Designing a nanobody against RadC

Our target was RadC, annotated as a DNA repair protein, from Gammaproteobacteria. The site was a surface of loops, helices and strands, mixing hydrophobic and charged residues.

The target sequence, possibly a single domain: MKLLSELSEQELIEEAKNILYKRMLNEGKELDSPKAVRDYLHLALGEEEREVFAVIFLNNRHQVIEFEKMFFGTIDSSAVYPREIAKAALKHNSAALIIAHNHPSGDMTPSNADKQITTRIVDAMGLLDIRVLDHFIVGNDSPYSFAEHGLL

The starting nanobody: QVQLVESGGGLVQAGASLRLSCAASGSFDINYIQAMGWYRQAPGKQRELVAAIYAFTGGTNYADSVKGRFTISRDRAKNMVYLQMNSLKPEDTAVYYCNFKLQGRGGFYDSWGQGTQVTVSS

Here is the predicted structure of the unmutated complex.
Amino acid sequence: MKLLSELSEQELIEEAKNILYKRMLNEGKELDSPKAVRDYLHLALGEEEREVFAVIFLNNRHQVIEFEKMFFGTIDSSAVYPREIAKAALKHNSAALIIAHNHPSGDMTPSNADKQITTRIVDAMGLLDIRVLDHFIVGNDSPYSFAEHGLL
Amino acid sequence: QVQLVESGGGLVQAGASLRLSCAASGSFDINYIQAMGWYRQAPGKQRELVAAIYAFTGGTNYADSVKGRFTISRDRAKNMVYLQMNSLKPEDTAVYYCNFKLQGRGGFYDSWGQGTQVTVSS
Repeated sequence: MKLLSELSEQELIEEAKNILYKRMLNEGKELDSPKAVRDYLHLALGEEEREVFAVIFLNNRHQVIEFEKMFFGTIDSSAVYPREIAKAALKHNSAALIIAHNHPSGDMTPSNADKQITTRIVDAMGLLDIRVLDHFIVGNDSPYSFAEHGLL
Repeated sequence: QVQLVESGGGLVQAGASLRLSCAASGSFDINYIQAMGWYRQAPGKQRELVAAIYAFTGGTNYADSVKGRFTISRDRAKNMVYLQMNSLKPEDTAVYYCNFKLQGRGGFYDSWGQGTQVTVSS
């Protein structure tokens, strides 16, 4: 194990992501982990220079199974494929999802495209009995929650 | 299906407090609850959101008219939702409805209680 003074900036960032990921796995295990989820997503997606669409896969008790960055580039209905989300969810034996993407501009305001793709994903996952718990937008501040703004 | 039963309403003087309770029962999966909340409807008015708590995040949302006076809370083990109403004003007079928003196969749907009357006299 290296001393903190010996770690590069990138090594420090990766260690921080690991710490936050572990908190997300454990914190709120029986309820929710909204702080842990927000903190992890903020760090994991905050440095991305392009739009990245990611999914947190959850079991039936809403405990985290896995995090995947799934789609890259402008996020809209033609760039996000519910079929691929469904395949990944079934692979992980997931009962619920949290979806997220970043806005490289830092502005966390949902676009109409963001709202439309969210509805499409909720509808598609619902046919498979997979719940979509929230959609977070990552920008310059604490991630924006669709659910807390009545959009989900 | 979920059935919601409100209790705790009544007639009180301005400045008083009330605590509303909502008991959820019936055949439903608690993991499909998206949000829980309280709405109110005064005579001749549209039903309006009073307070909500979002199931996953635990975040809360309040109508501007009740911020700082009302507090929503839940007991997940008992499937109960509460509304603590402090510093009541005559303007708070309404029927208060418990609401659960749930995920179903065709999207979200709402379940509503029958309502409990809150009357605040001057």

All structures and binding outcomes here were computer predictions, not measurements. Numbering ran sequentially along each chain, without an antibody scheme. Each trial was made on the best design so far, which we called the reference.

Trial 1. Aspartate in place of Gln34, with valine in place of Ala55, made the nanobody's predicted binding far worse. Gln34, in CDR1, had hydrogen-bonded to the target's Leu133 backbone and rested against its Leu152, while Ala55, in CDR2, had no lasting contact. The variant could not be placed reliably. A charge among leucines was a plausible cause, though either replacement could have been responsible.

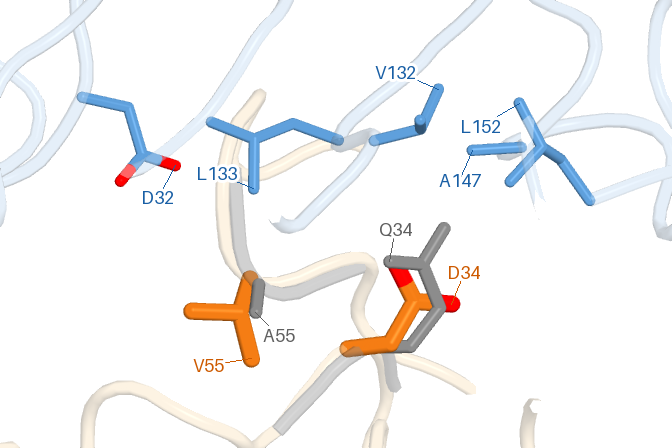
Aspartate in place of Gln34 and valine in place of Ala55, overlaid on the earlier pose, with old side chains gray, new ones orange and target residues, including Leu133 and Leu152, blue. These views use one predicted model apiece and draw its polar contacts as dashes; the discussion ignores those that don't recur across predictions.

Trial 2. With glutamine in place of Asn31 and valine in place of Tyr54, modelled binding was better than that of the reference. In CDR1, Gln31 kept asparagine's packing and backbone hydrogen bond with target Arg131, added another bond to it, and reached the target's His62 and Asn60 backbone. Glutamine's extra carbon probably supplied that reach. In CDR2, Val54 lay against target Ala147 and Glu148, as tyrosine had. Both replacements were carried forward, their shares unresolved.

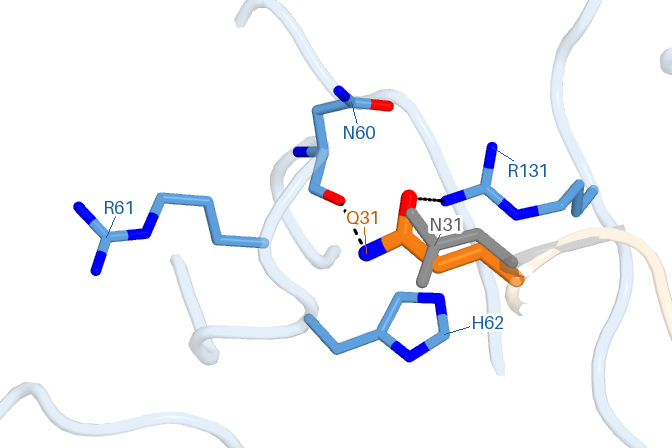
Glutamine in place of Asn31, with target Asn60, His62 and Arg131.

Trial 3. After tryptophan in place of Tyr32 and arginine in place of Gln103, predicted affinity stood below that of the reference. Trp32 kept tyrosine's contact with target Arg131 and added Asp129. In CDR3, Gln103 had only brushed the target, whereas Arg103 lay against its Arg131 and bonded to its Val132 backbone. Adjacent positive charges, or the larger ring, may have outweighed the added contacts.

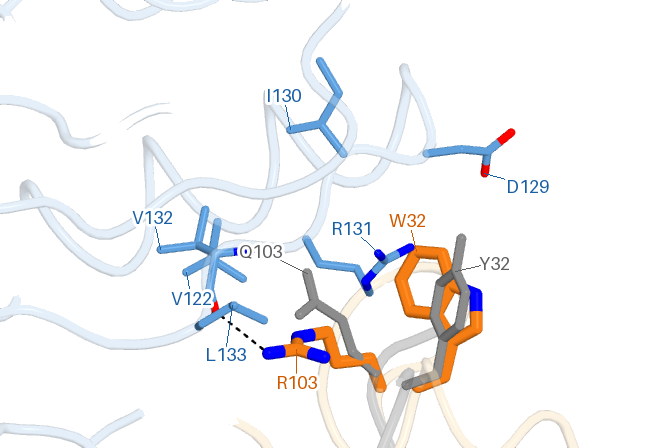
Tryptophan in place of Tyr32 and arginine in place of Gln103, with target Asp129, Arg131 and Val132.

Trial 4. With proline in place of Tyr32, computed binding trailed far behind that of the reference. Tyrosine had leaned on target Arg131, and the variant had no dependable pose. Proline removes the aromatic ring and restricts the backbone, so it may have both cost a contact and distorted CDR1.

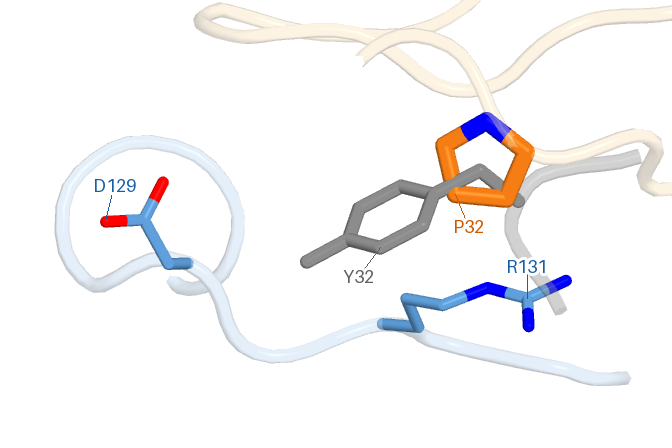
Proline in place of Tyr32, with target Asp129 and Arg131.

Trial 5. Tyrosine in place of both Gln31 and Val54 was about neutral for predicted binding, so the reference stayed. Tyr31 kept the backbone bond to target Arg131 and the contact with His62, trading glutamine's other bonds for one to target Glu30. Position 54 kept its partners. Since this restored the original Tyr54, valine there seemed dispensable, at least alongside Tyr31.

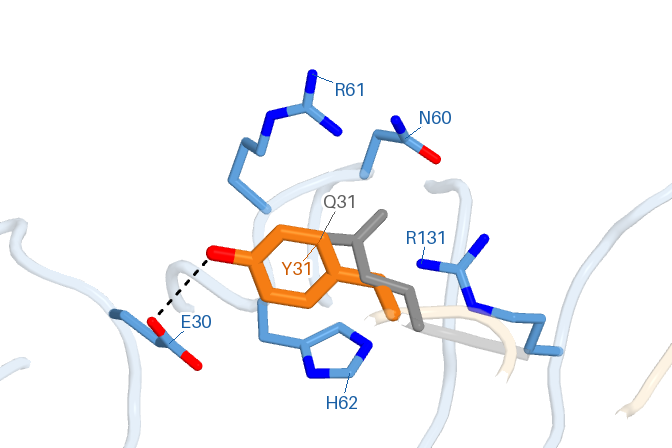
Tyrosine in place of Gln31, with target Glu30, His62 and Arg131.

Trial 6. Methionine in place of Gly59 made no real difference to expected binding and was not kept. This CDR2 position went from grazing target Glu148 to resting against it, and binder Phe56 gained contact with target Asp134. A greasy side chain beside an acidic one apparently offered little.

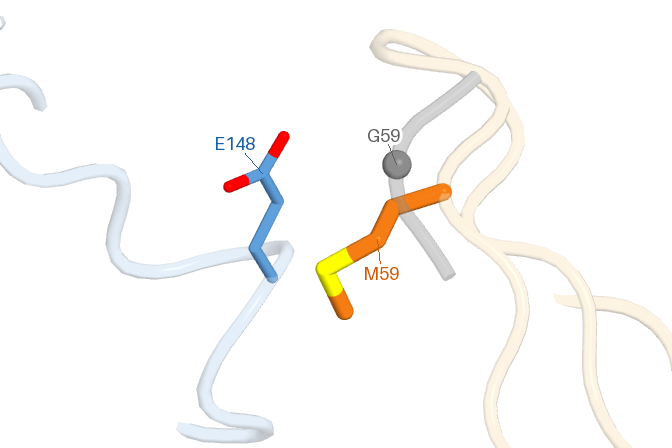
Methionine in place of Gly59, with target Glu148.

Trial 7. With lysine in place of Arg105, modelled binding was on par with that of the reference, which was retained. Both side chains formed a salt bridge from CDR3 to target Asp129, so either positive group seemed to serve.

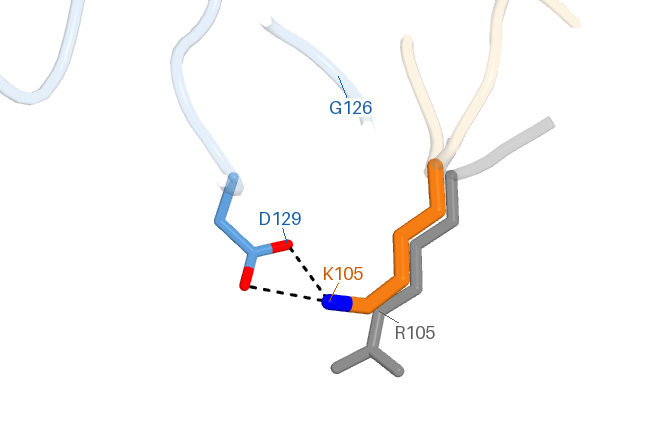
Lysine in place of Arg105, with target Gly126 and Asp129.

Trial 8. After tyrosine in place of Thr57 and histidine in place of Arg105, predicted affinity stood level with that of the reference. In CDR2, Thr57 had touched target Pro34 and bonded to Glu148. Tyrosine did both, spread to target residues including Val37 and Phe136, and bonded to Ser145. Meanwhile, His105 exchanged the salt bridge for a hydrogen bond, and binder Gln31 lost some contact with target Arg131. Gains and losses may have cancelled, and neither replacement was kept.

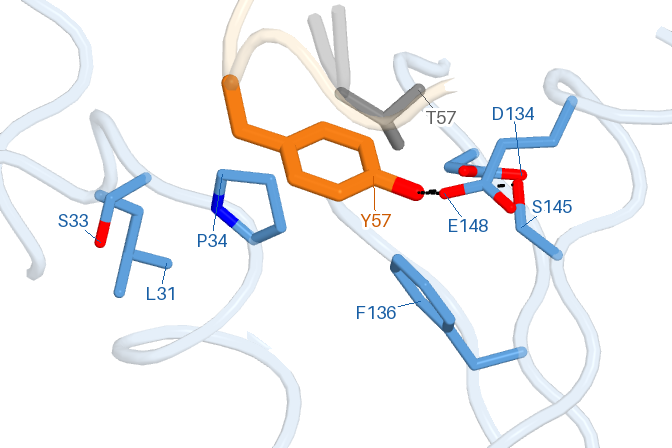
Tyrosine in place of Thr57, with target Pro34, Phe136, Ser145 and Glu148.

Trial 9. With tryptophan in place of Gln31 and phenylalanine in place of Gln34, computed binding trailed that of the reference. Trp31 held none of glutamine's contacts with target Asn60, His62 and Arg131. Phe34 settled against target Leu133, Ala147 and Leu152, but gave up the bond that Gln34 made to the Leu152 backbone in this reference. The losses at 31 offered one explanation, leaving phenylalanine's own effect uncertain.

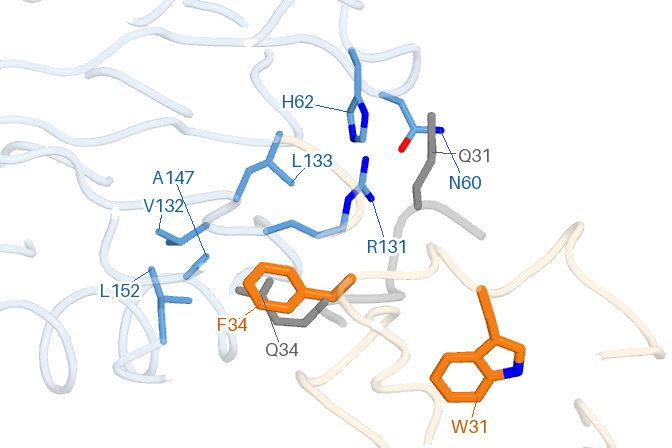
Tryptophan in place of Gln31 and phenylalanine in place of Gln34, with target Asn60, Arg131, Leu133 and Leu152.

Trial 10. Serine in place of Arg105, with leucine in place of Phe108, was beneficial for predicted binding, and both were carried forward. Locally, CDR3 lost contacts: Ser105 gave up the salt bridge to target Asp129, and Leu108 kept target Leu152 but not Val122. However, the pose shifted. The binder's framework Leu49 met target His149, and its Asn61 bonded to the target's Glu148 backbone, although Gln31 loosened its hold. The smaller side chains may together have allowed a better seating.

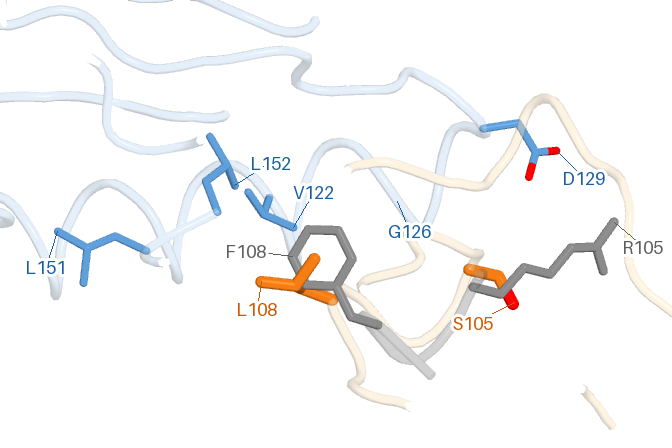
Serine in place of Arg105 and leucine in place of Phe108, with target Val122, Asp129 and Leu152.

Trial 11. Tyrosine in place of Phe56, with arginine in place of Gly106, left expected binding essentially unchanged, and neither was kept. The CDR2 ring stayed on target Leu31 and Leu133, exchanged His62 for Ile98, and hydrogen-bonded to Asp134. That bond perhaps only repaid the cost of taking polar groups out of water. Position 106, in CDR3, skimmed target Asp123 either way.

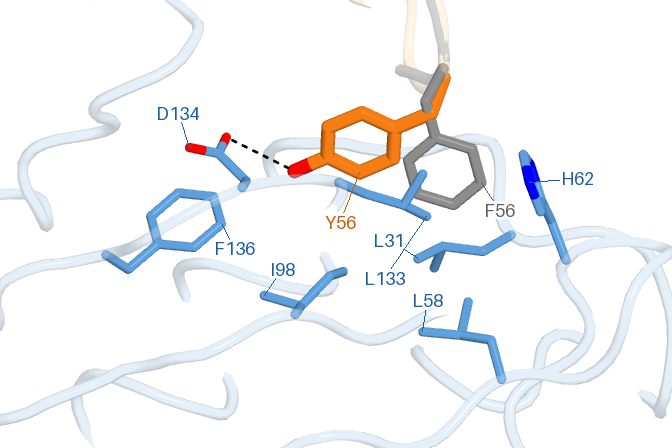
Tyrosine in place of Phe56, with target Leu31, Ile98, Leu133 and Asp134.

Trial 12. With serine in place of Gln103 and arginine in place of Ser105, modelled binding was far worse than that of the reference. Gln103 had by now nestled against target Val122 and Val132, bonding to the latter's backbone. Serine, presumably too short, lost all of this, and Arg105 did not recover its old salt bridge. Binder Gln34 also let go of target Leu133 and Leu152, suggesting that the disruption spread.

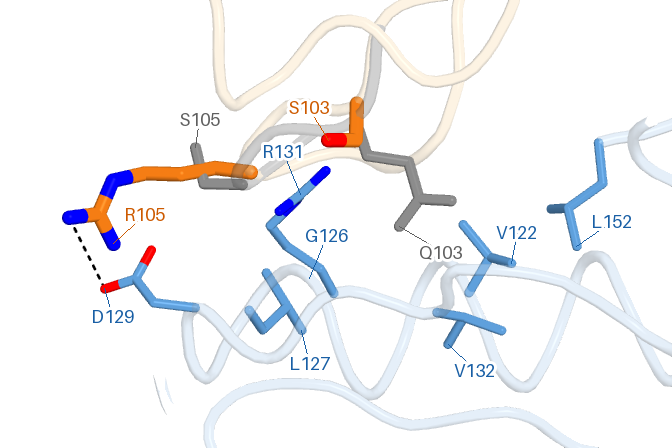
Serine in place of Gln103 and arginine in place of Ser105, with target Val122, Asp129 and Val132.

Trial 13. After valine in place of Gln34, predicted affinity stood above that of the reference, and valine was carried forward. It surrendered the bond to the target's Leu133 backbone but still packed against Leu133 and Leu152. Elsewhere, binder Tyr32 gained a hydrogen bond to target Asp129, and binder Ala52 met target Glu148. This single replacement suggested that a compact hydrophobic side chain suited those leucines better than an amide did.

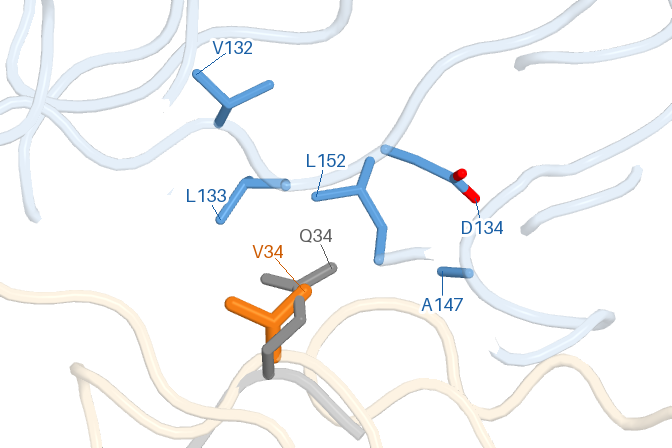
Valine in place of Gln34, with target Leu133 and Leu152.

Trial 14. With phenylalanine in place of Thr60 and glutamate in place of Leu108, computed binding fell far behind that of the reference. In CDR2, Thr60 had grazed target Glu148, while Phe60 found no stable partner. Glu108 scarcely reached target Leu152, where leucine had rested. The pose moved, and binder Tyr32, Leu49 and Ala52 lost interactions. A charge facing hydrophobic surface was a likely problem, though it was not tested alone.

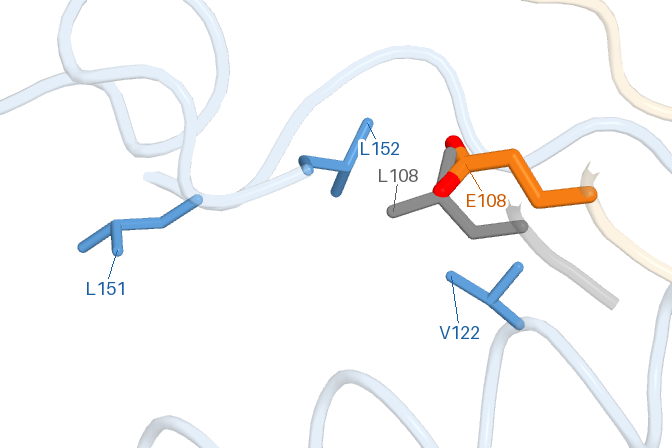
Glutamate in place of Leu108, with target Val122, Leu151 and Leu152.

Trial 15. Tryptophan in place of Phe56, with proline in place of Gly107, made predicted binding worse. Trp56 bonded to the target's Leu133 backbone but lost phenylalanine's contacts with target Leu58 and His62. In CDR3, Pro107 lost glycine's faint touch on target Val122 and Asp123. Binder Gln103 gained hydrogen bonds, while Gln31 lost its backbone bond to target Arg131. Either a bulkier ring or a stiffer loop could have disturbed the fit.

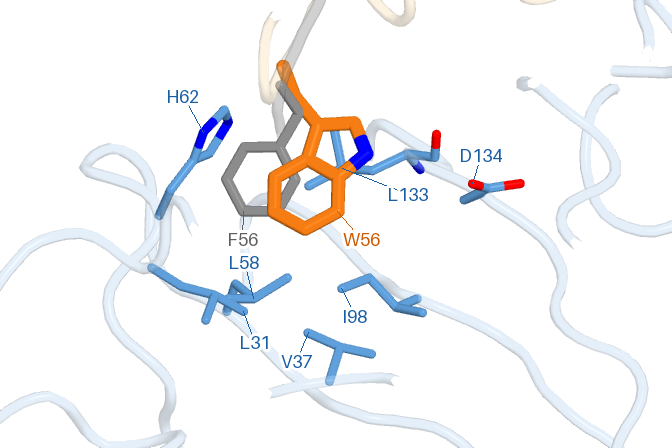
Tryptophan in place of Phe56, with target Leu31, Leu58, His62, Ile98 and Leu133.

Trial 16. Threonine in place of Ser105 was neutral for modelled binding, so serine stayed. Both only brushed target Gly126 and Leu127, and the added methyl group apparently found little to do.

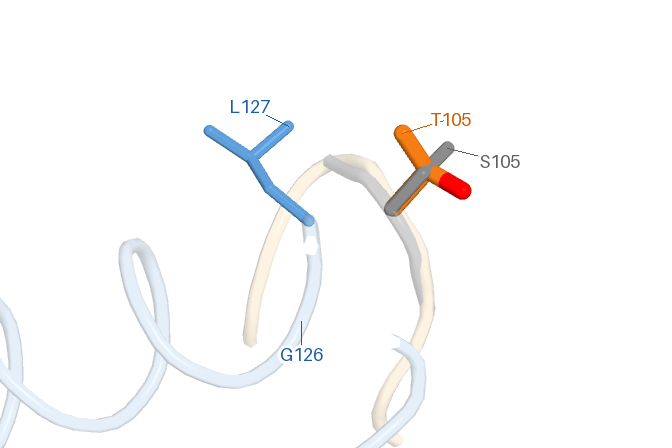
Threonine in place of Ser105, with target Gly126 and Leu127.

Trial 17. With tyrosine in place of Gly104, expected binding was worse than that of the reference. Either residue made only glancing contact with target Gly126, so the contacts did not explain the result. CDR3 may have needed glycine's backbone freedom.

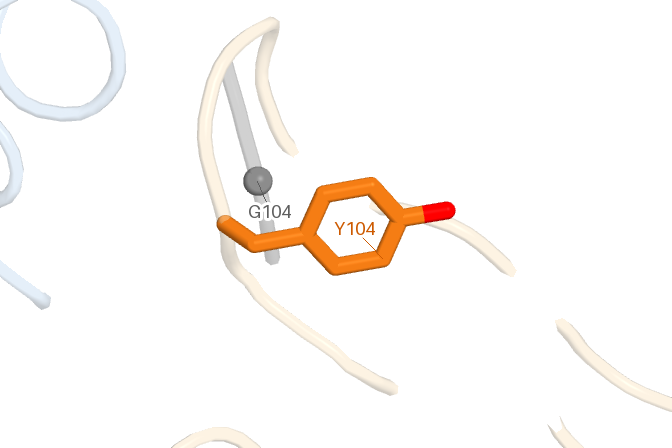
Tyrosine in place of Gly104, with no target residue near enough to be drawn.

The best design came from trial 13, and its predicted binding was far better than the starting nanobody's, with a confidently modelled interface. It carried Gln31, Val34, Val54, Ser105 and Leu108.

The final sequence: QVQLVESGGGLVQAGASLRLSCAASGSFDIQYIVAMGWYRQAPGKQRELVAAIVAFTGGTNYADSVKGRFTISRDRAKNMVYLQMNSLKPEDTAVYYCNFKLQGSGGLYDSWGQGTQVTVSS

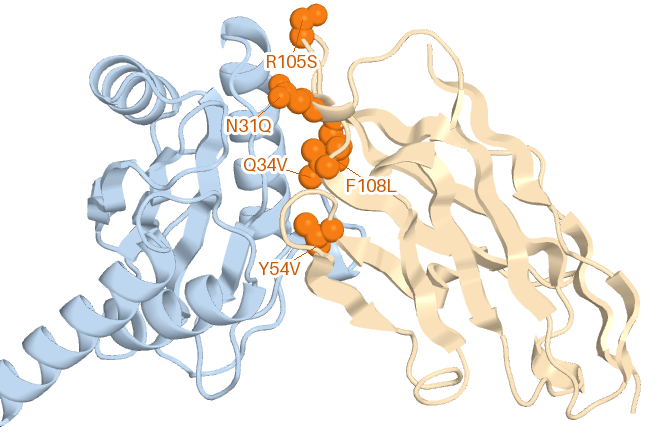
The whole final complex, with the target pale blue, the binder pale orange and side chains differing from the start as orange spheres.

So what did RadC want from a binder? The predictions favored hydrophobic packing: compact valine at 34 against target Leu133 and Leu152, leucine at 108 against that same Leu152, and a phenylalanine or tyrosine ring at 56 among target Leu31, Ile98 and Leu133. Around these, they favored polar links to the target's backbone, from binder Gln103 to Val132, Asn61 to Glu148 and Lys101 to Gly150, although Asn61 and Lys101 were never varied. Binder Tyr32 held target Asp129 and Arg131, beside a position 31 that accepted glutamine or tyrosine. A small polar residue sufficed at 105, without a salt bridge.

The predictions argued against proline at binder position 32 and tyrosine at 104. Less certainly, since these came in pairs, they disfavored acids at 34 or 108, tryptophan at 31, 32 or 56, and serine or arginine at 103. Overall, they favored modestly sized side chains matched to their surroundings over added bulk.